# Learning nanobody design against a Vibrio DUF952 protein

The target is a DUF952 domain-containing protein from Vibrio.

Target sequence: MLYHLLTKDDYRKYESTEYYKPASFKNDGFIHLAYKEQVQKILDCFFVGVNEVYLLEIDINAVAQSLKDEPPAGIVDNGVLYPHLYSPLWKQAVVKTIRLVTDSAGALKANL

Starting nanobody, numbered sequentially rather than by an antibody scheme: EVQLVESGGGLVQAGGSLRLSCVASGITLSNNTLAWYRQPPGNERDWVATIKNEETMYADSVKGRFTVSRDNAKNTLYLQMNSLEPEDTATYYCWDITNDIWGQGTLVTVSS

The two are predicted to dock like this:
Amino acid sequence: MLYHLLTKDDYRKYESTEYYKPASFKNDGFIHLAYKEQVQKILDCFFVGVNEVYLLEIDINAVAQSLKDEPPAGIVDNGVLYPHLYSPLWKQAVVKTIRLVTDSAGALKANL
Amino acid sequence: EVQLVESGGGLVQAGGSLRLSCVASGITLSNNTLAWYRQPPGNERDWVATIKNEETMYADSVKGRFTVSRDNAKNTLYLQMNSLEPEDTATYYCWDITNDIWGQGTLVTVSS
Repeated sequence: MLYHLLTKDDYRKYESTEYYKPASFKNDGFIHLAYKEQVQKILDCFFVGVNEVYLLEIDINAVAQSLKDEPPAGIVDNGVLYPHLYSPLWKQAVVKTIRLVTDSAGALKANL
Repeated sequence: EVQLVESGGGLVQAGGSLRLSCVASGITLSNNTLAWYRQPPGNERDWVATIKNEETMYADSVKGRFTVSRDNAKNTLYLQMNSLEPEDTATYYCWDITNDIWGQGTLVTVSS
């Protein structure tokens, strides 16, 4: 399974389309995804101060033809590759949505 | 006024080669993120290749057989397709991802 992390505002844009493109797509040409074990790192690095995040759980088989593991952007490259999706995200490729909210300490924890 | 026009499609035997062109008018392609996509008969559009600055990225199904390139002086995006297989039969589209502009497509048919 693959994951894509959205703020509440971006999740509302996702809900309104059959094919979702984040704002970064126009310059990147791909969508940033994560494997299960990478989700917490992304929360910790890019979602600081955010109280609510939506995780899209994506069927890897539905996107495999446009998927490529590449070095991360915005995180120190330590040889760990992250999945990049070279197409808009088809809504039907999403099998589950998980809403995360901060705990009493203000932390977002992925329980995957 | 702003257009991307693909050409170079046609009927070719398996193992053959074709070169597709995508000529832009009304916009400049230099510095844009550009891509080729293809739509096999009765299927969704699939990613083929992306060019961003000097970097090229390819779908696994075409890597080693297809080459994307850009000629800024001619304002043209190319796709060199070698070792064509019947599974490469599709309508091929160029996409200026930066400006979100698609061409109208050129049909490639690969006979066995």

Every structure and every effect on binding described here comes from computation, not experiment.

## Trial 1: T50I

Problem: The starting nanobody is our template, the best design so far. Its CDR2 residue Thr50 rests against target Tyr86. What happens to predicted binding with T50I?

Solution: It gets much weaker, and no reliable complex emerges. Isoleucine may be too bulky or too nonpolar for this spot.

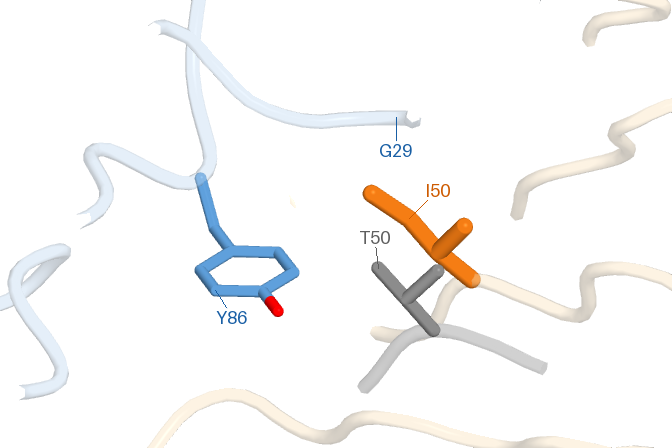
T50I near target Gly29 and Tyr86, with the old side chain gray, the new one orange and target residues blue. In every panel, a dashed line is a polar contact in that particular model; the text goes by what most predictions agree on, which may be fewer bonds.

## Trial 2: T33W

Problem: In CDR1, Thr33 hydrogen-bonds to the backbone of target Asn27. Is the T33W variant predicted to bind more poorly than the template?

Solution: Yes, far more poorly, and its placement is uncertain. The large indole probably cannot fit so close to the target's backbone.

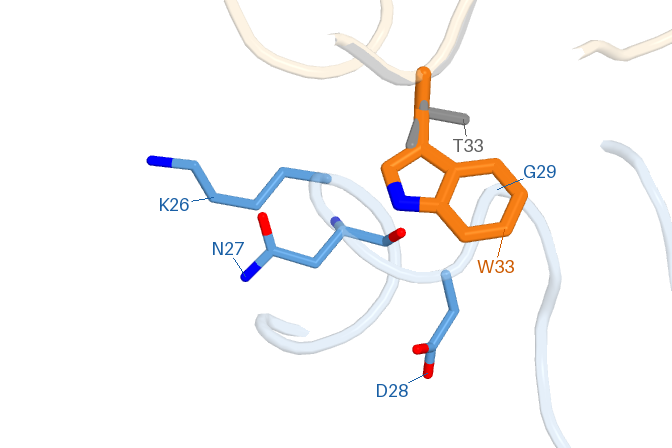
T33W overlaid on the template's pose, beside target Lys26, Asn27, Asp28 and Gly29.

## Trial 3: Y58L/A59L/T98S/D100T

Problem: Binder Tyr58 and Ala59 graze target Lys68 and Gln65, respectively. In CDR3, Thr98 hydrogen-bonds to the backbone of target Lys26, and Asp100 forms a salt bridge with target Lys21. Would Y58L/A59L/T98S/D100T disrupt binding?

Solution: Yes, predicted binding is severely disrupted, with no dependable pose. Losing the salt bridge is a plausible cause, but no substitution is tested alone.

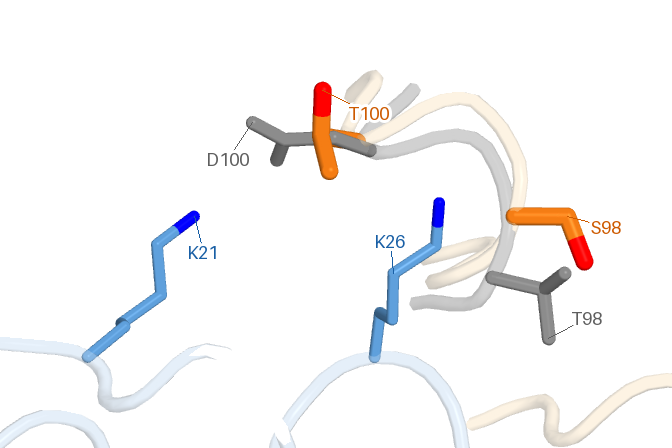
D100T and T98S with target Lys21 and Lys26.

## Trial 4: I97P

Problem: CDR3's Ile97 nestles against target Phe25, Lys26 and Gly29. Up, down or flat: where does modelled binding go after I97P?

Solution: Far down, without a convincing complex. Proline likely sacrifices hydrophobic contact with the target helix while constraining the binder's backbone.

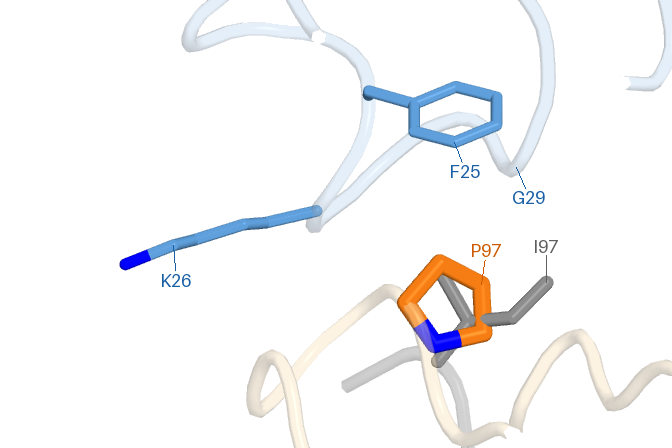
I97P with target Phe25, Lys26 and Gly29.

## Trial 5: T33I

Problem: T33I removes the hydroxyl from binder Thr33, a hydrogen-bond partner of target Asn27's backbone. Does it impair predicted binding?

Solution: No, it improves it greatly, and this variant becomes the template. Ile33 lies against target Asn27, Asp28 and Gly29, where a helix ends. That nonpolar fit apparently outweighs two further losses: binder Lys52's salt bridge with target Asp28, and binder Thr98's hydrogen bond to target Lys26.

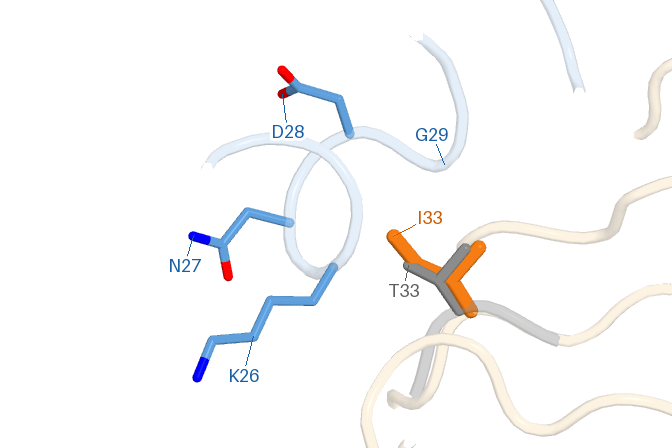
T33I with target Lys26, Asn27, Asp28 and Gly29.

## Trial 6: E55K

Problem: Glu55 in CDR2 makes no lasting target contact. What happens to computed binding if we reverse its charge with E55K?

Solution: It is roughly unchanged, so the template stays. Lys55 finds no partner either, and is probably too distant to matter.

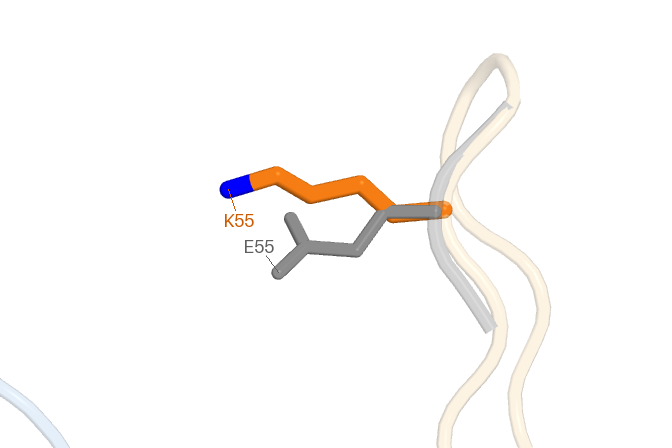
E55K, with no target residue close enough to draw.

## Trial 7: N99D

Problem: CDR3's Asn99 has no consistent partner on the target. Is the N99D variant a poorer binder than the template?

Solution: No, it is predicted to be about equivalent, and is not kept. Asp99 also stays clear of the target, which likely explains the indifference.

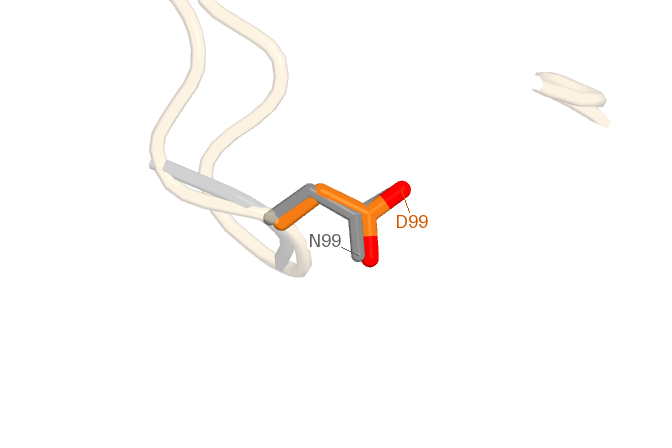
N99D, with no target residue within drawing range.

## Trial 8: I33P/K52F/A59E/I97V

Problem: Binder Ile33 covers target Asn27 through Gly29, and binder Lys52 hydrogen-bonds to that asparagine's backbone. Binder Ala59 skims target Gln65, while binder Ile97 meets target Phe25 and Gly29. Would I33P/K52F/A59E/I97V disrupt binding?

Solution: Yes, predicted binding falls sharply, leaving no trustworthy pose. Shrinking both isoleucines and removing a hydrogen-bond donor could each contribute.

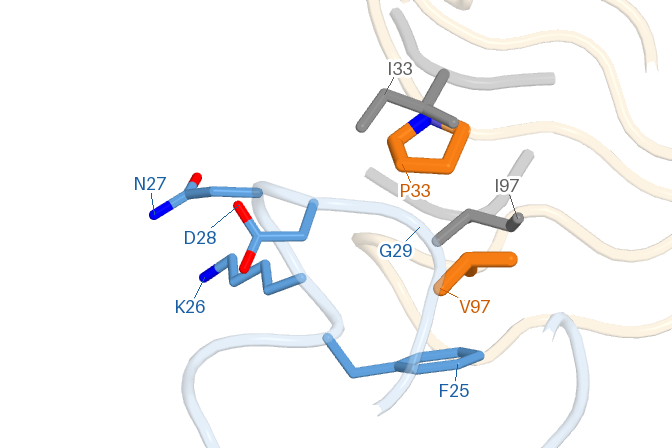
I33P and I97V with target Phe25 through Gly29.

## Trial 9: I33L/I97N/T98Q/D100Y

Problem: Binder Ile33 and Ile97 flank target Gly29, binder Thr98 brushes target Lys26, and binder Asp100 pairs with target Lys21. Is predicted binding up, down or flat after I33L/I97N/T98Q/D100Y?

Solution: Steeply down, and the binder cannot be placed reliably. A polar residue facing target Phe25 and the loss of the charge pair are reasonable suspects, though neither is isolated.

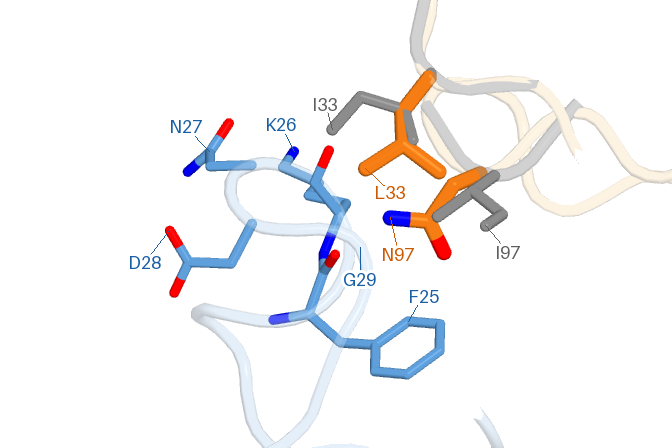
I33L and I97N overlaid on the template's pose, beside target Phe25 through Gly29.

## Trial 10: I33L

Problem: Binder Ile33 contacts target Asn27, Asp28 and Gly29. Does I33L alone impair binding?

Solution: No, modelled binding is left about intact, and the template keeps isoleucine. Leu33 still meets target Asn27 and Gly29. Binder Thr50 loses its contact with target Tyr86, while framework Tyr37 and Trp47 gain interactions with target Ser87 and Ser66, respectively. Either aliphatic isomer seems to fit, suggesting that trial 9's drop involves its other substitutions.

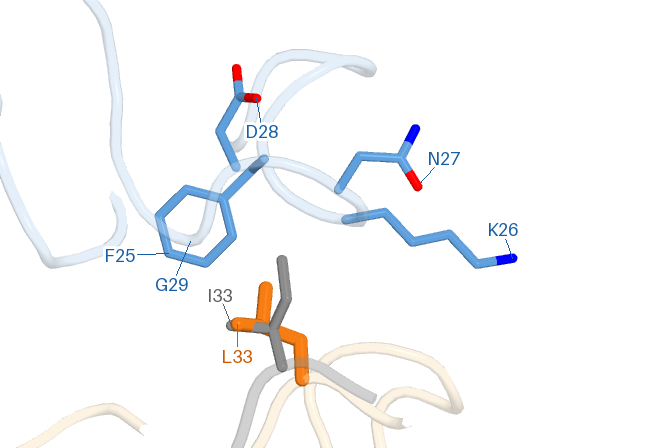
I33L with target Phe25 through Gly29.

## Trial 11: T98F

Problem: Binder Thr98 only brushes target Lys26. What happens to predicted binding if we choose T98F?

Solution: It gets weaker. Phe98 makes fuller contact with that lysine, so the contacts do not explain the loss.

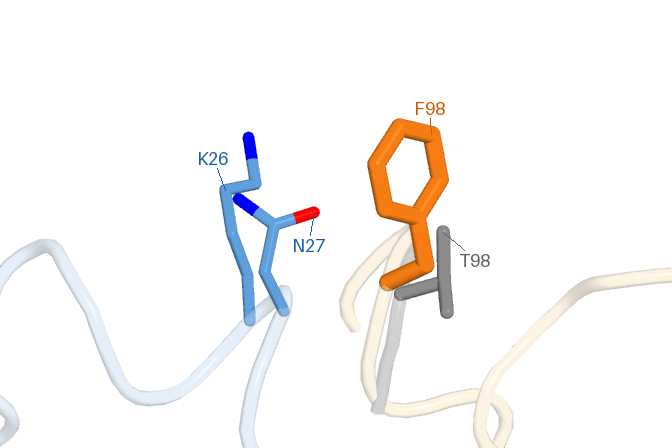
T98F with target Lys26 and Asn27.

## Trial 12: M57L

Problem: CDR2's Met57 leans on target Tyr86. Is the M57L variant expected to be a poorer binder than the template?

Solution: No, a comparable one, and methionine stays. Leu57 merely skims target Glu70 and Tyr86, and binder Thr50 loses its packing on that tyrosine. A new contact between binder Tyr37 and target Ser87 may compensate.

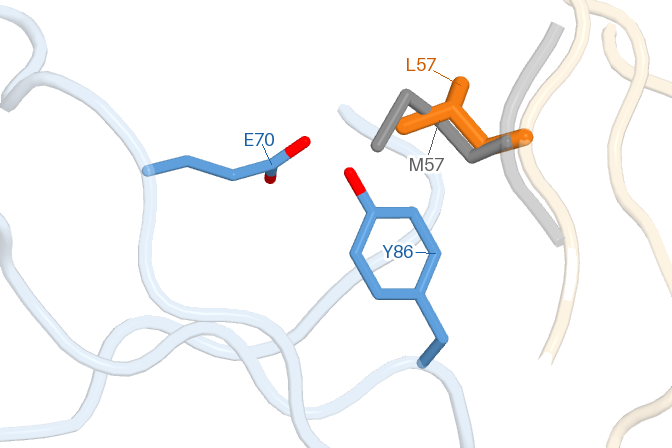
M57L with target Glu70 and Tyr86.

## Trial 13: I33A/L34M/T98S/N99S

Problem: Binder Ile33 covers target Asn27 through Gly29, and binder Thr98 grazes target Lys26. The binder's Leu34 and Asn99 lack regular target contacts. Would I33A/L34M/T98S/N99S disrupt predicted binding?

Solution: Yes, severely, and no credible complex results. Alanine may be too short to reach the helix end, although the other substitutions could share the blame.

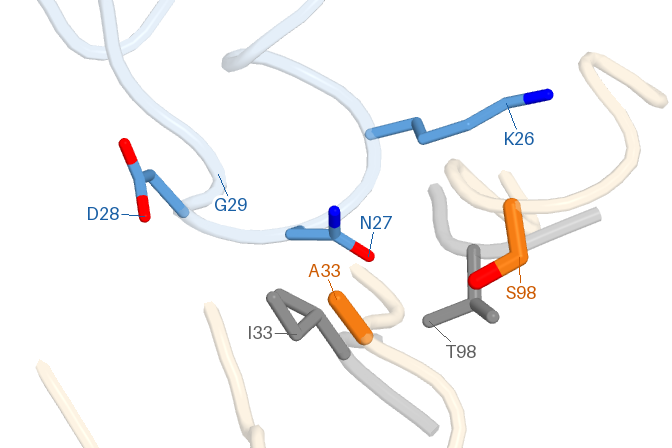
I33A and T98S with target Lys26 through Gly29.

## Trial 14: I33L/T50V/M57L/A59L

Problem: Binder Ile33 sits on target Asn27 through Gly29, binder Thr50 and Met57 share target Tyr86, and binder Ala59 skims target Gln65. Up, down or flat: computed binding after I33L/T50V/M57L/A59L?

Solution: Far down, in a different pose. Leu33 now meets target Ser66 and Tyr86, which Val50 only grazes, while Leu57 reaches target Trp90 and Leu59 target Tyr19. Since I33L and M57L are each neutral alone, suspicion falls on T50V, A59L or the combination.

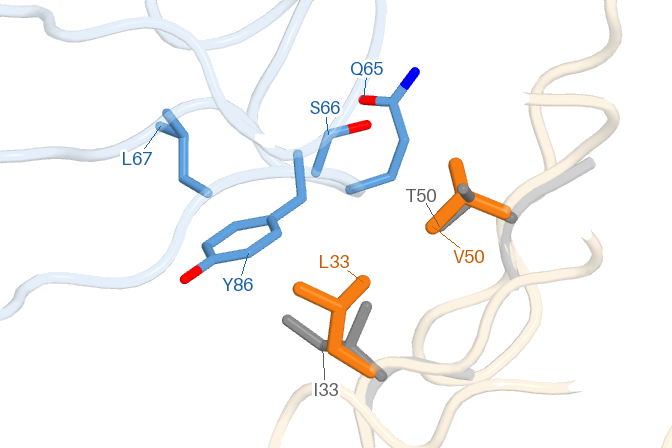
I33L and T50V, with the template overlaid on the variant's pose, beside target Gln65, Ser66, Leu67 and Tyr86.

## Trial 15: T50S/E55K/W95Y/T98Y

Problem: Binder Thr50 touches target Tyr86, while binder Glu55 has no steady partner. In CDR3, Trp95 lies against target Lys21, Phe25 and Pro88, and Thr98 brushes target Lys26. Does T50S/E55K/W95Y/T98Y impair binding?

Solution: No, predicted binding improves, and all four substitutions enter the template. Tyr95 hydrogen-bonds to target Lys21, Tyr98 rests on target Lys26, Ser50 scarcely reaches target Tyr86, and Lys55 remains free.

In the framework, Tyr37 gains contact with target Ser87, Glu44 meets target Trp90, and Trp47 adds a backbone hydrogen bond to target Ser66. Binder Ile33 loses contact with target Asn27. Smaller side chains at 50 and 95 may let the framework settle closer, but no single substitution can take the credit.

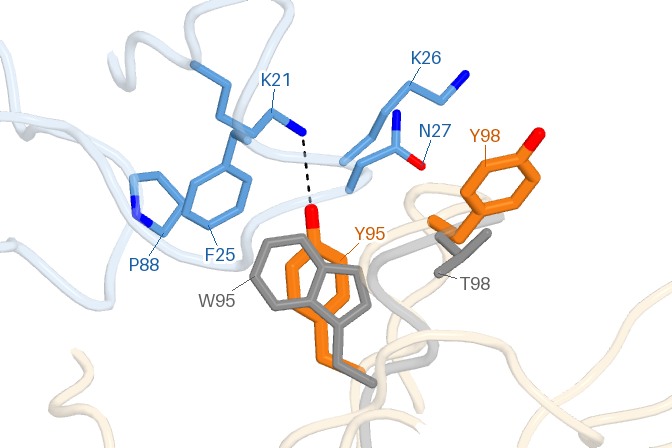
W95Y and T98Y with target Lys21, Phe25, Lys26, Asn27 and Pro88.

## Trial 16: I33Y/Y58D/I97T/D100R

Problem: Binder Ile33 touches target Gly29, and binder Tyr58 grazes target Lys68. In CDR3, Ile97 meets target Phe25, Lys26 and Gly29, and Asp100 pairs with target Lys21. What happens to modelled binding with I33Y/Y58D/I97T/D100R?

Solution: It becomes much weaker, with no reliable arrangement. Arg100 may repel the lysine, Tyr33 may crowd the helix end, and Thr97 offers less hydrophobic surface. These effects cannot be separated.

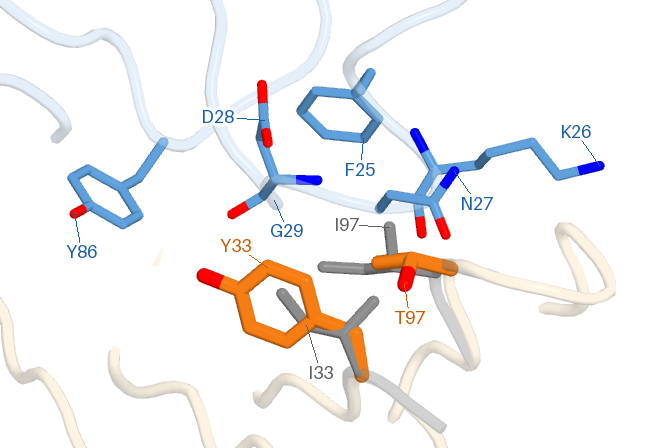
I33Y and I97T overlaid on the template's pose, beside target Phe25 through Gly29 and Tyr86.

## Trial 17: S50I

Problem: Binder Ser50 makes only glancing contact with target Tyr86. Is the S50I variant a poorer binder than the template?

Solution: Yes, it is predicted to be poorer. Ile50 presses on target Gly29 and Tyr86, while binder Ile33 shifts from target Gly29 to Asn27. Together with trial 1, this suggests that isoleucine crowds the site.

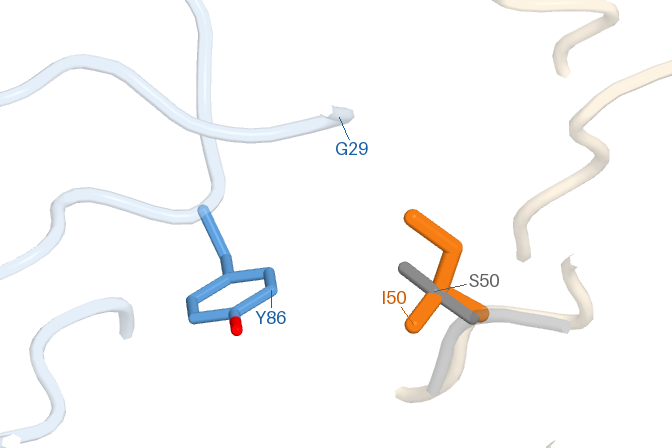
S50I with target Gly29 and Tyr86.

## Trial 18: Y95E

Problem: Binder Tyr95 hydrogen-bonds to target Lys21. Would Y95E disrupt binding?

Solution: Yes, predicted binding weakens, although Glu95 forms a salt bridge with that lysine. Binder Tyr37 and Arg45 gain contacts with target Pro88 and Trp90, respectively, but hydrogen bonds vanish from binder Tyr37 to target Tyr86 and from binder Glu44 to target Tyr19. An aromatic ring at 95 may help keep the framework aligned.

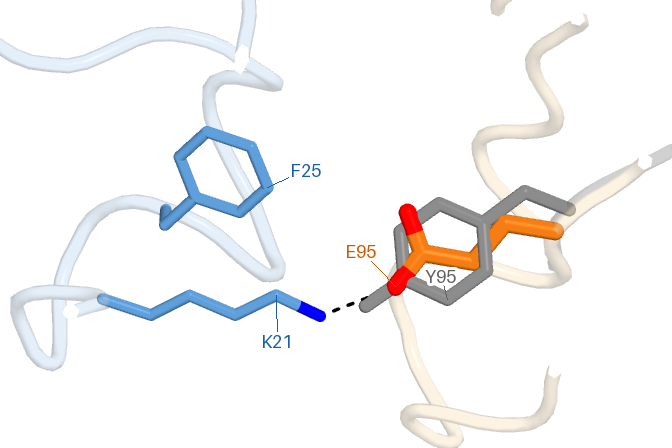
Y95E with target Lys21 and Phe25.

## Trial 19: K52D

Problem: Binder Lys52 hydrogen-bonds to the backbone of target Asn27. Is expected binding up, down or flat after K52D?

Solution: Down. Asp52 hardly reaches that asparagine, which binder Ile33 now touches, and binder Glu44 loses its hydrogen bond to target Tyr19. A short acid probably cannot replace lysine as a donor, and may be repelled by target Asp28.

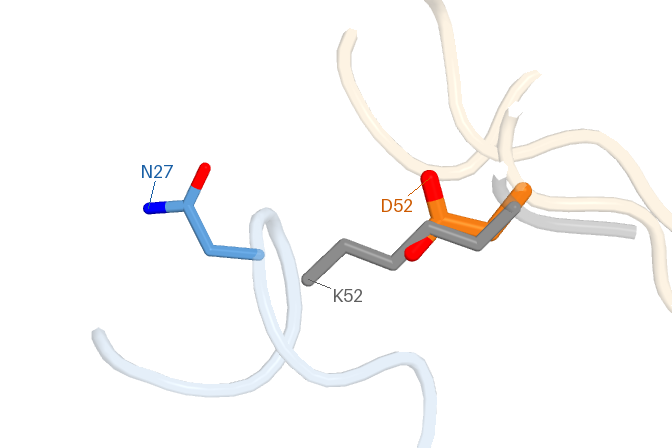
K52D with target Asn27.

## The design with T33I/T50S/E55K/W95Y/T98Y

The best design overall combines trials 5 and 15, and is predicted to bind far better than the start, with a confidently modelled interface.

Final sequence: EVQLVESGGGLVQAGGSLRLSCVASGITLSNNILAWYRQPPGNERDWVASIKNEKTMYADSVKGRFTVSRDNAKNTLYLQMNSLEPEDTATYYCYDIYNDIWGQGTLVTVSS

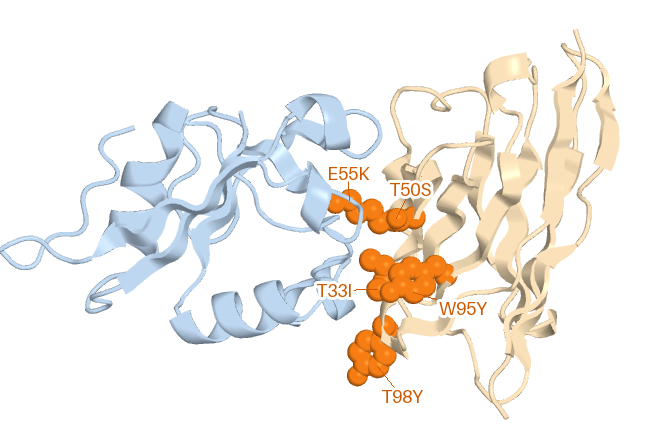
The whole final complex, with the target pale blue, the binder pale orange and side chains that differ from the start as orange spheres.

## What this target wants

The predictions favor aliphatic side chains against target Phe25 through Gly29: isoleucine or leucine at binder position 33, and isoleucine at 97. They also favor a long hydrogen-bond donor, binder Lys52, for the backbone of target Asn27.

Facing target Lys21, they favor an aromatic residue at 95 and probably aspartate at 100, though the latter is only ever replaced in combinations. Binder Tyr95 and Tyr98 are supported only as part of a group.

Beside target Tyr86, a small polar residue at binder position 50 appears best, while 57 accepts methionine or leucine. Framework Tyr37, Glu44 and Trp47 supply hydrogen bonds, and binder Asp60 pairs with target Lys68, but none of these is varied. Binder positions 55 and 99 tolerate a change of charge.

The predictions argue against tryptophan at 33, isoleucine at 50, proline at 97, acids at 52 or 95, and phenylalanine alone at 98. An added contact or salt bridge does not by itself mean better predicted binding, so check what the rest of the interface gives up.